Target, the FAD-binding subunit YagS of a bacterial xanthine dehydrogenase: MLSRAILAGASGQLRNKASTAGNLLQRTRCPYFYDTNMACNKRKPGDGCAAIGGYSRQLGVIGVSSSCIATFPGDMAVAMRVLDAVVETVDANGQRRSIPIADFYRLWGDHPEQDTTLRPGELITAVVLPRPLGGQHFYEKVRDRASYAYALVSVAAVIQRDGGGRVAFGGVAPKPWRVEEAEALLPQGAEAVTARAFQGATPTKDNAFKLPLATRALAAVLAQAGTPARKKG

Starting nanobody: QVQLQESGGGLVQAGGSLRLSCAGSGRTSDINMNAWFRQAPGKEREFVSSILVRDGDPVYRDSVKGRFTIARDNAANAVYLQMNSLKPEDTAVYYCAAGEFRERKTYWGQGTQVTVSS

The two are predicted to dock like this:
């Protein structure tokens, strides 16, 4: 219910700047980032990444690097990516920017210490949603039982009456994962979409299950979009 | 505005090969992606493979990866699906599709039957 309210869209007055900014700037929940006895390039560049060859069930399957395979954990950002949100900022000199959410999060490459394109001293002042998209809005989470707060995979989607729309995946990459060429395949079903969206994926053996799980999560969303609305009991 | 015509289906024994062809005609300059789908009796249509027109970048469903190859001939405006090591589970009507990203339009062929006997 609450996650669907984030995607309900058109009433999007995102004026609670402090809690919104904190949510967008969450650091990874990778256990090696928090364990100072283990190598982590995100915590200390040059140390290596203990998750590679280690425990990686909850970590990224695409857009990752030989330096870091962590994911961004925030649900709000996945929804904002589908909605084409714009992040507004001010720097220490009073200079302002408008940063499309698509450009806000980075693929980390060899610099996993830098999660976003914010500059030192730059503060988020607002998040602006474009005009309403219409259509049906969905947010589907698949949680690990051991981590009730973590999504293993999540899907944000807007599905139009013609079966087209937008889709982004959470829990799979360093950033909300949206591939516009794959969205063209939404009318053709979840497998067509995820085959394109996850091309070039580099899963570990611990997290390879996320790929078919992402397809199943999107299939559930598309099934809901094709079913008439029903009462909630 | 875009017509698609499949050919190359037929009956083949398990382990055999077939090559499907899809000829496109009409206003094809706006097509961004070609794809193959299939539908077995009593089942929903399922994705098999797609290819981007611009750079020939293919993707496959997992169950056909390594056995099937999609290719596009830009000069002939044709798309192919080479199917090797066929299994009875591959029996279906195979459909060619073409998509425009900007207009979100999908064009479909009429289908060609592939039957794999055990």
């Amino acid at each position: 219910m609450l996650s669907r309210a984030i995607l309900a869209g058109a009433s999007g007055q995102l004026r609670n700047k402090a809690s919104t900014a904190g949510n967008l700037l969450q650091r990874t929940r990778c256990p090696y980032f928090y364990d100072t006895n283990m190598a982590c390039n995100k915590r200390k560049p040059g140390d290596g990444c203990a998750a590679i060859g280690g425990y990686s069930r909850q970590l990224g399957v695409i857009g990752v690097s030989s330096s870091c395979i962590a994911t961004f954990p925030g649900d709000m950002a996945v929804a904002m990516r589908v909605l084409d949100a714009v992040v507004e900022t001010v720097d220490a000199n009073g200079q302002r920017r408008s940063i499309p959410i698509a450009d806000f999060y980075r693929l980390w490459g060899d610099h996993p210490e830098q999660d976003t394109t914010l500059r030192p001293g730059e503060l988020i002042t607002a998040v602006v949603l474009p005009r309403p998209l219409g259509g049906q809005h969905f947010y589907e989470k698949v949680r690990d039982r051991a981590s009730y707060a973590y999504a293993l995979v999540s899907v944000a989607a807007v599905i139009q009456r013609d079966g087209g729309g937008r889709v982004a995946f959470g829990g799979v990459a360093p950033k909300p994962w949206r591939v516009e060429e794959a969205e063209a395949l939404l009318p053709q079903g979840a497998e067509a979409v995820t085959a394109r969206a996850f091309q070039g994926a580099t899963p570990t053996k611990d997290n390879a299950f996320k790929l078919p799980l992402a397809t199943r999560a999107l299939a559930a969303v598309l099934a809901q979009a094709g079913t008439p609305a029903r009462k909630k009991g | 505005q875009v017509q698609l015509q499949e050919s190359g289906g037929g009956l083949v024994q398990a382990g055999g090969s077939l090559r499907l062809s899809c000829a496109g005609s009409g206003r094809t300059s706006d097509i961004n992606m070609n794809a193959w789908f299939r539908q077995a009796p009593g089942k929903e249509r399922e994705f098999v493979s797609s290819i981007l027109v611009r750079d020939g970048d293919p993707v496959y469903r997992d169950s056909v990866k390594g056995r099937f190859t999609i290719a596009r001939d830009n000069a002939a405006n044709a798309v192919y699906l080479q199917m090797n090591s066929l299994k009875p589970e591959d029996t279906a009507v195979y459909y060619c599709a073409a998509g425009e990203f900007r207009e979100r339009k999908t064009y479909w062929g009429q289908g060609t039957q592939v039957t794999v006997s055990s």

The target site combines helical residues, including Glu181, Leu185, Gln188 and Arg196, with loop residues such as Asp162 and Gln199. Numbering runs sequentially along each chain, without an antibody scheme, and all mutations are in the binder. Every structure and outcome here is a computed prediction, not a laboratory measurement.

## Trial 1

Pro58 to Ala in CDR2 is paired with Thr106 to Gln in CDR3. The Pro58 backbone hydrogen-bonds to target Gln199, and Thr106 to target Gln188. Predicted binding is greatly diminished. The variant cannot be placed reliably, and neither mutation can be blamed alone.

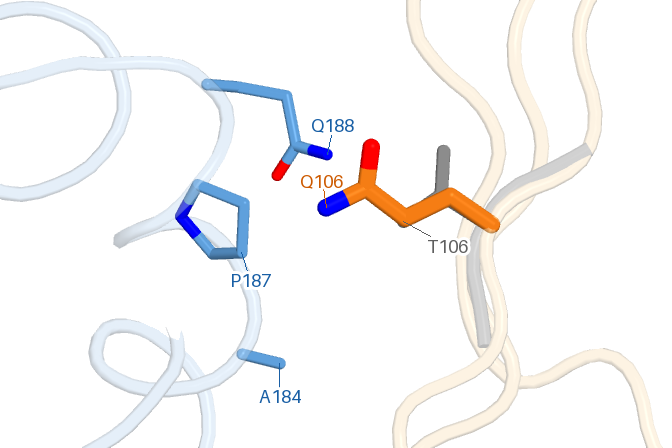
Thr106 to Gln, overlaid on the earlier pose, with the old side chain gray, the new one orange and target Ala184, Pro187 and Gln188 blue. Only one of the repeated predictions is pictured each time, with dashes for its possible hydrogen bonds; some don't hold up in repeat predictions, and the text doesn't count them.

## Trial 2

Pro58 to Leu alters only the residue whose backbone bonds to target Gln199. It renders the modelled binder far less sticky. No dependable binding mode emerges; leucine may be too bulky here.

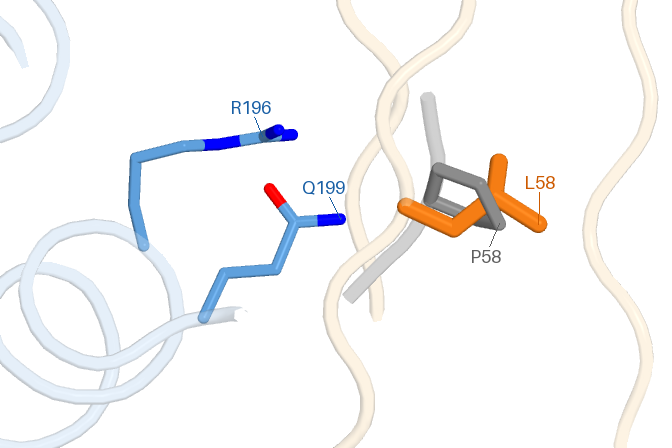
Pro58 to Leu, overlaid on the earlier pose, with target Arg196 and Gln199.

## Trial 3

Phe101 to Tyr adds a hydroxyl to a CDR3 ring resting on target Glu181 and Ala184. The binder is predicted to hold about as firmly, so the starting design remains the incumbent. Tyrosine only grazes target Glu180, Glu183 and Ala184, suggesting that close packing here contributes little.

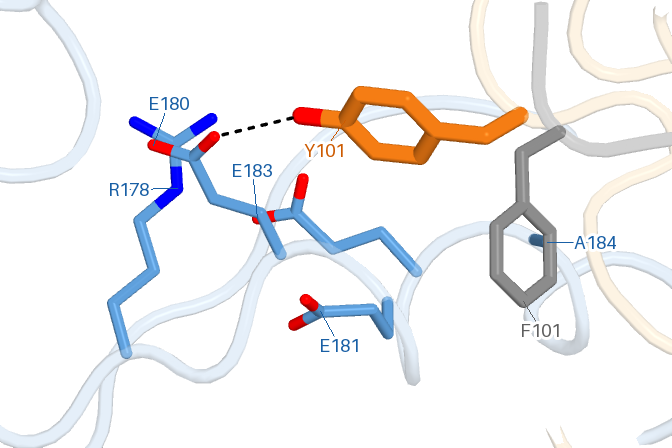
Phe101 to Tyr, with target Glu180, Glu181, Glu183 and Ala184.

## Trial 4

Ser50 to Thr changes a CDR2 residue that hydrogen-bonds to target Arg196. Computed affinity improves greatly, and this variant becomes the incumbent.

Threonine keeps that bond, adds a backbone hydrogen bond to Arg196 and contacts target Leu185, although binder Thr106 loses its bond to target Gln188. The extra methyl probably covers hydrophobic surface while the hydroxyl keeps its polar partner.

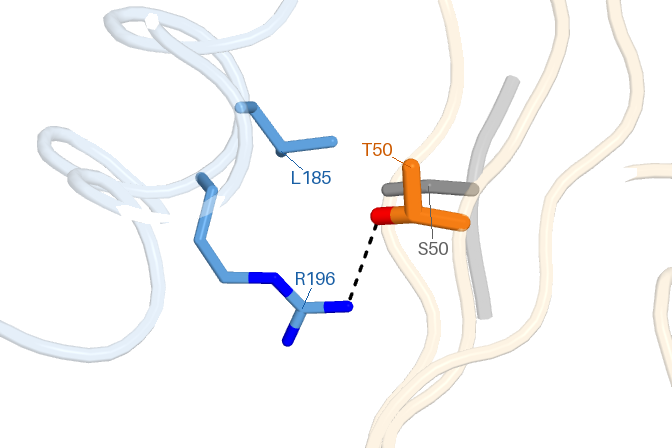
Ser50 to Thr, with target Leu185 and Arg196.

## Trial 5

Pro58 to Lys puts a long, positive side chain where the backbone meets target Gln199. Modelled binding is sharply diminished. The complex is too uncertain to interpret, but as with leucine, size is a plausible cause.

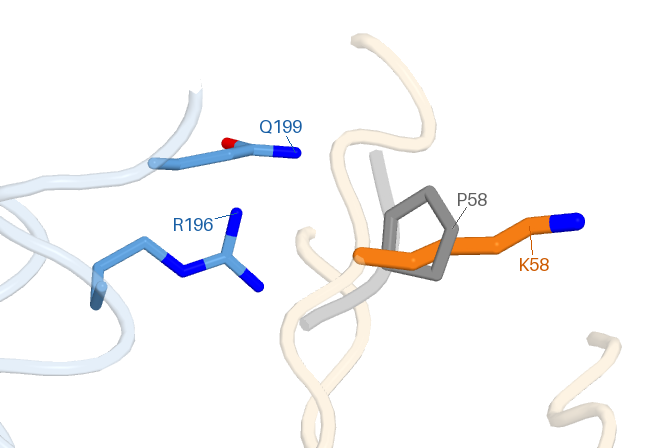
Pro58 to Lys, overlaid on the earlier pose, with target Arg196 and Gln199.

## Trial 6

Pro58 to Ala is now made alone, at the same backbone contact with target Gln199. It renders the binder stickier in the prediction and is carried forward.

The backbone bond persists. Alanine may relax proline's constraint without the bulk of leucine or lysine. This casts suspicion on Thr106 to Gln in trial 1, though that variant also lacks Thr50.

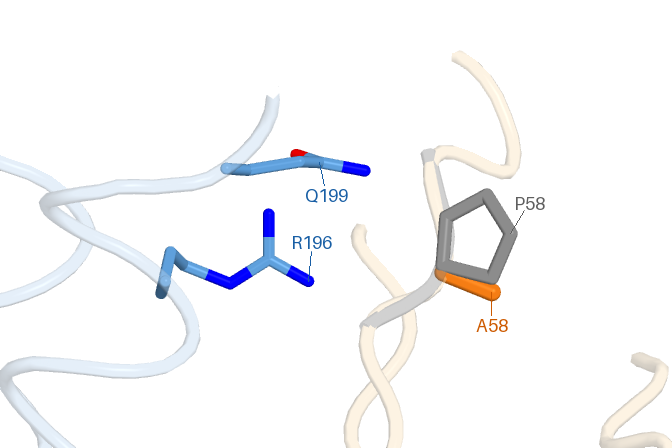
Pro58 to Ala, with target Arg196 and Gln199.

## Trial 7

Met33 to Tyr replaces a CDR1 side chain lying against target Leu185 and Arg196. The binder is expected to hold far less firmly. Tyrosine retains only Leu185, and binder Ala58 loses its bond to target Gln199. A rigid ring may shift an interface that flexible methionine accommodates.

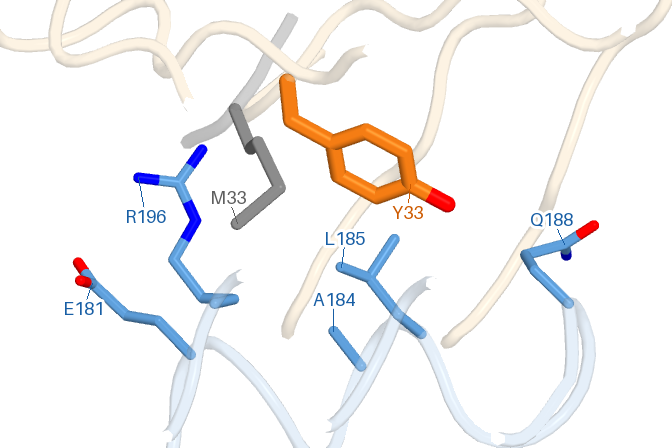
Met33 to Tyr, with target residues including Leu185 and Arg196.

## Trial 8

Arg104 to Tyr changes the CDR3 residue that forms a salt bridge with target Asp162. In silico, affinity declines steeply relative to the incumbent. Tyrosine meets target Gly164 and hydrogen-bonds to the Gly165 backbone, which apparently cannot replace the charge pair.

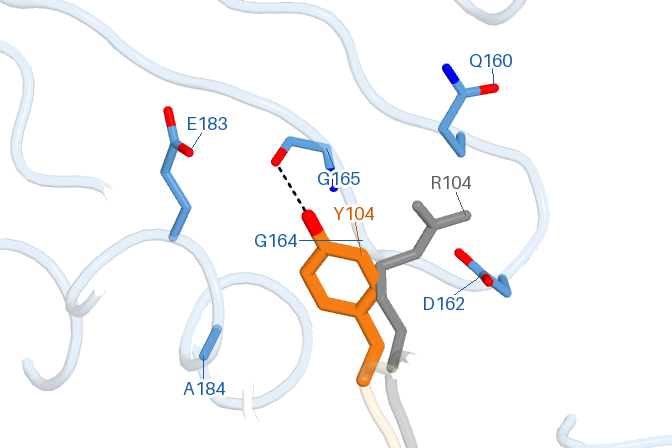
Arg104 to Tyr, with target Asp162, Gly164 and Gly165.

## Trial 9

Val59 to Trp enlarges a CDR2 residue nestled against target Ala195, Arg196 and Gln199. Predicted binding is much diminished. No trustworthy arrangement is found, perhaps because the indole cannot fit where valine sits.

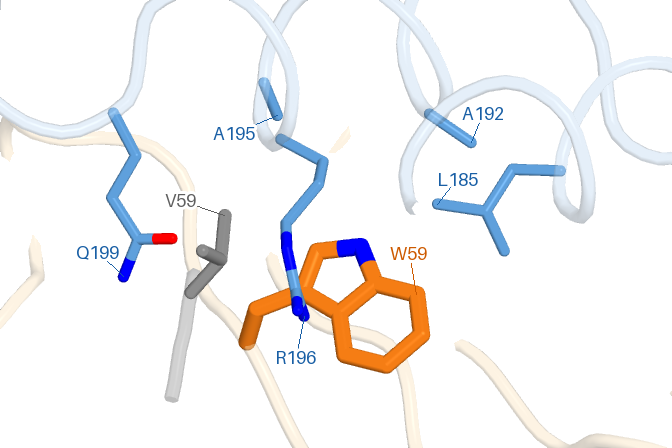
Val59 to Trp, with target Ala195, Arg196 and Gln199.

## Trial 10

Asp57 to Ser in CDR2 comes with Gly99 to Leu in CDR3. Asp57 has a salt bridge and a backbone hydrogen bond to target Arg196 and also bonds to target Gln199; Gly99 has no consistent partner. Together the mutations render the modelled binder stickier, and both join the incumbent.

Serine gives up the salt bridge but hydrogen-bonds to both partners, while leucine reaches target Ala184 and Leu185. New hydrophobic contact may outweigh the lost charge, but neither mutation is tested alone.

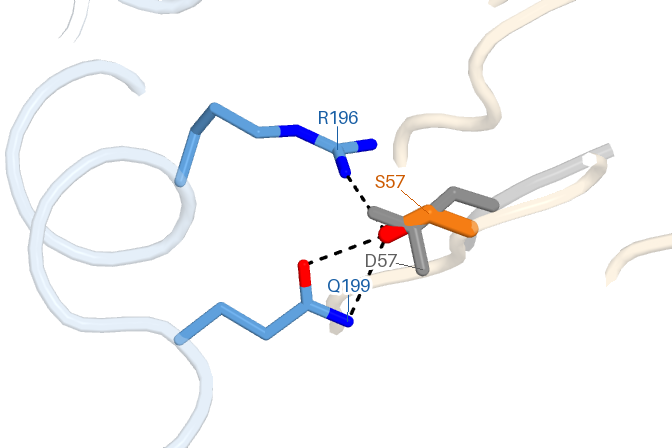
Asp57 to Ser, with target Arg196 and Gln199.

## Trial 11

Leu52 to Trp enlarges a CDR2 side chain touching target Glu181 and Arg196. The binder is predicted to hold much less firmly. Tryptophan keeps only Glu181, and binder Leu99 loses target Ala184, suggesting that the ring pushes the surfaces apart.

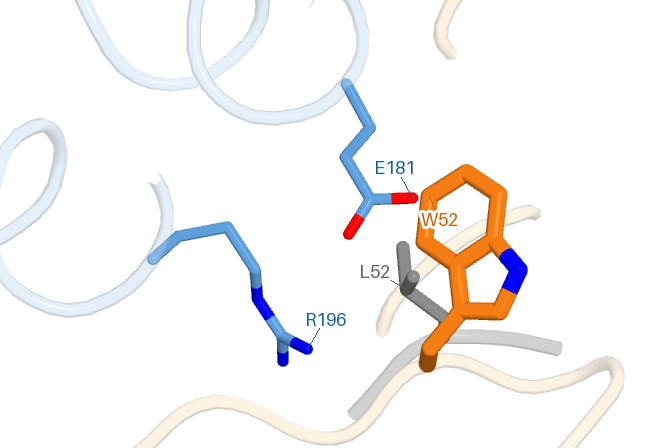
Leu52 to Trp, with target Glu181 and Arg196.

## Trial 12

Leu52 to Ile changes the branching of the side chain against target Glu181 and Arg196. Computed affinity is on par with the incumbent, which keeps leucine. Both contacts survive, so size seems to matter more than exact shape.

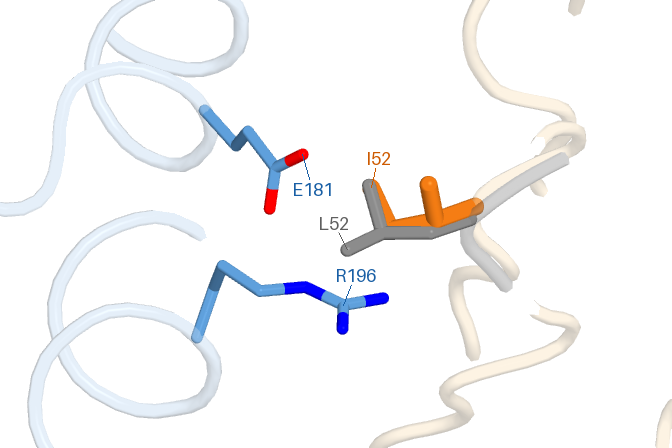
Leu52 to Ile, with target Glu181 and Arg196.

## Trial 13

Thr50 to Tyr replaces the residue that touches target Leu185 and hydrogen-bonds to target Arg196. Expected binding is severely diminished, and the binder's placement becomes uncertain. Serine, threonine and tyrosine all carry a hydroxyl, so the ring's bulk is the likely problem.

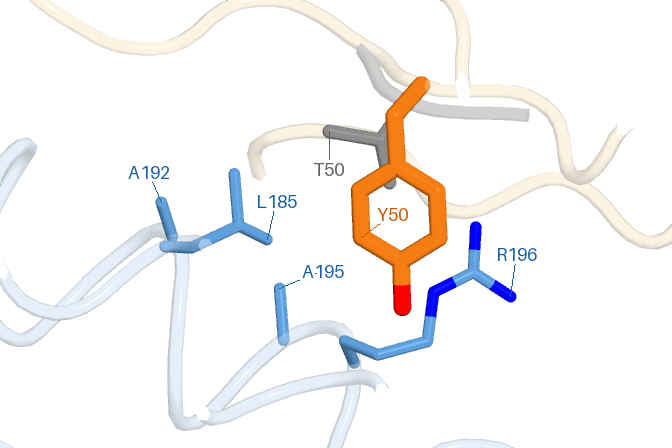
Thr50 to Tyr, overlaid on the earlier pose, with target Leu185, Ala192, Ala195 and Arg196.

## Trial 14

Ile51 to Pro alters a CDR2 residue that only brushes target Arg196. It renders the binder far less sticky in the model, with no reliable complex. Proline lacks a backbone hydrogen-bond donor and may distort the strand carrying binder Thr50 and Leu52.

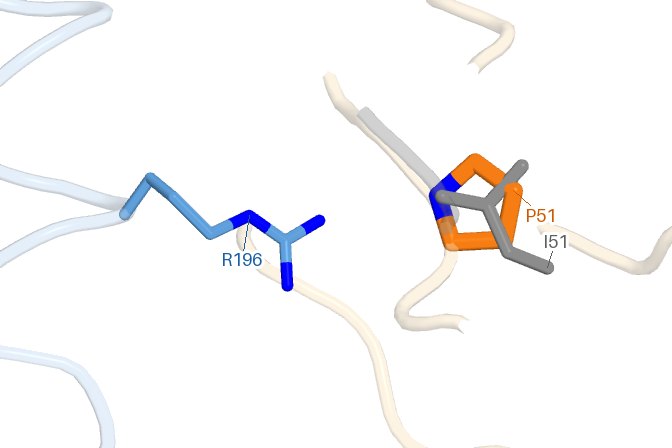
Ile51 to Pro, overlaid on the earlier pose, with target Arg196.

## Trial 15

Phe101 to Tyr returns on the current incumbent, where phenylalanine still rests on target Glu181 and Ala184. The binder is expected to hold about as firmly, and phenylalanine stays. This time tyrosine preserves both contacts, but its hydroxyl appears to add nothing.

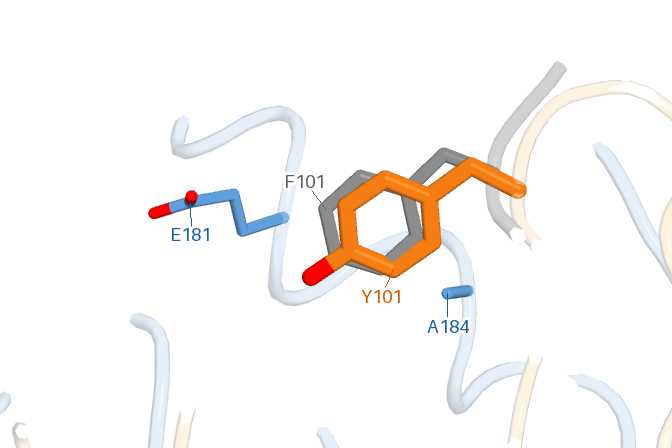
Phe101 to Tyr, with target Glu181 and Ala184.

## Trial 16

Ile51 to Trp puts a large ring at the position skimming target Arg196. In silico, affinity is level with the incumbent, which is retained. Tryptophan also just grazes Arg196, while binder Leu52 loses contact with that arginine. Position 51 probably matters more for its backbone than its side chain.

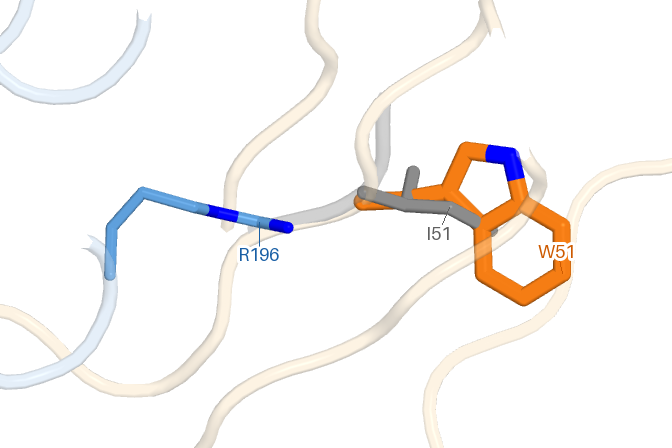
Ile51 to Trp, with target Arg196.

## Final design

The best design overall carries Ser50 to Thr, Asp57 to Ser, Pro58 to Ala and Gly99 to Leu. Its interface is modelled with confidence, and its predicted binding is far better than the starting design's.

Final sequence: QVQLQESGGGLVQAGGSLRLSCAGSGRTSDINMNAWFRQAPGKEREFVSTILVRDGSAVYRDSVKGRFTIARDNAANAVYLQMNSLKPEDTAVYYCAALEFRERKTYWGQGTQVTVSS

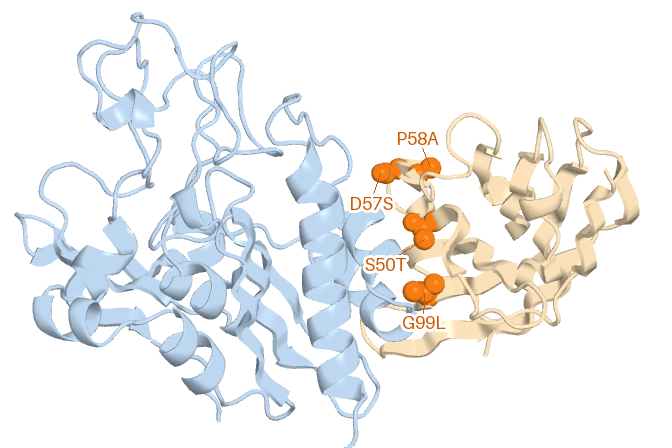
The final complex, with the target pale blue, the binder pale orange and side chains that differ from the start as orange spheres.

## What the target wants

The predictions favor a compact CDR2 against target Arg196 and Gln199: threonine at binder position 50, leucine or isoleucine at 52, a hydrogen-bonding residue such as serine at 57, alanine at 58 and valine at 59.

Around target Ala184 and Leu185, they favor hydrophobic cover from binder Met33 and phenylalanine or tyrosine at 101, possibly helped by Leu99. Binder Arg104 appears important opposite target Asp162. Binder Arg54 and Arg61 likewise pair with target Glu181 and Glu191, and framework Phe37, Phe47 and Trp108 lie along target residues 188 to 195, though no trial tests these positions.

The predictions disfavor large aromatics at binder positions 33, 50, 52 and 59, leucine or lysine at 58, proline at 51, and trading the charge at 104 for tyrosine.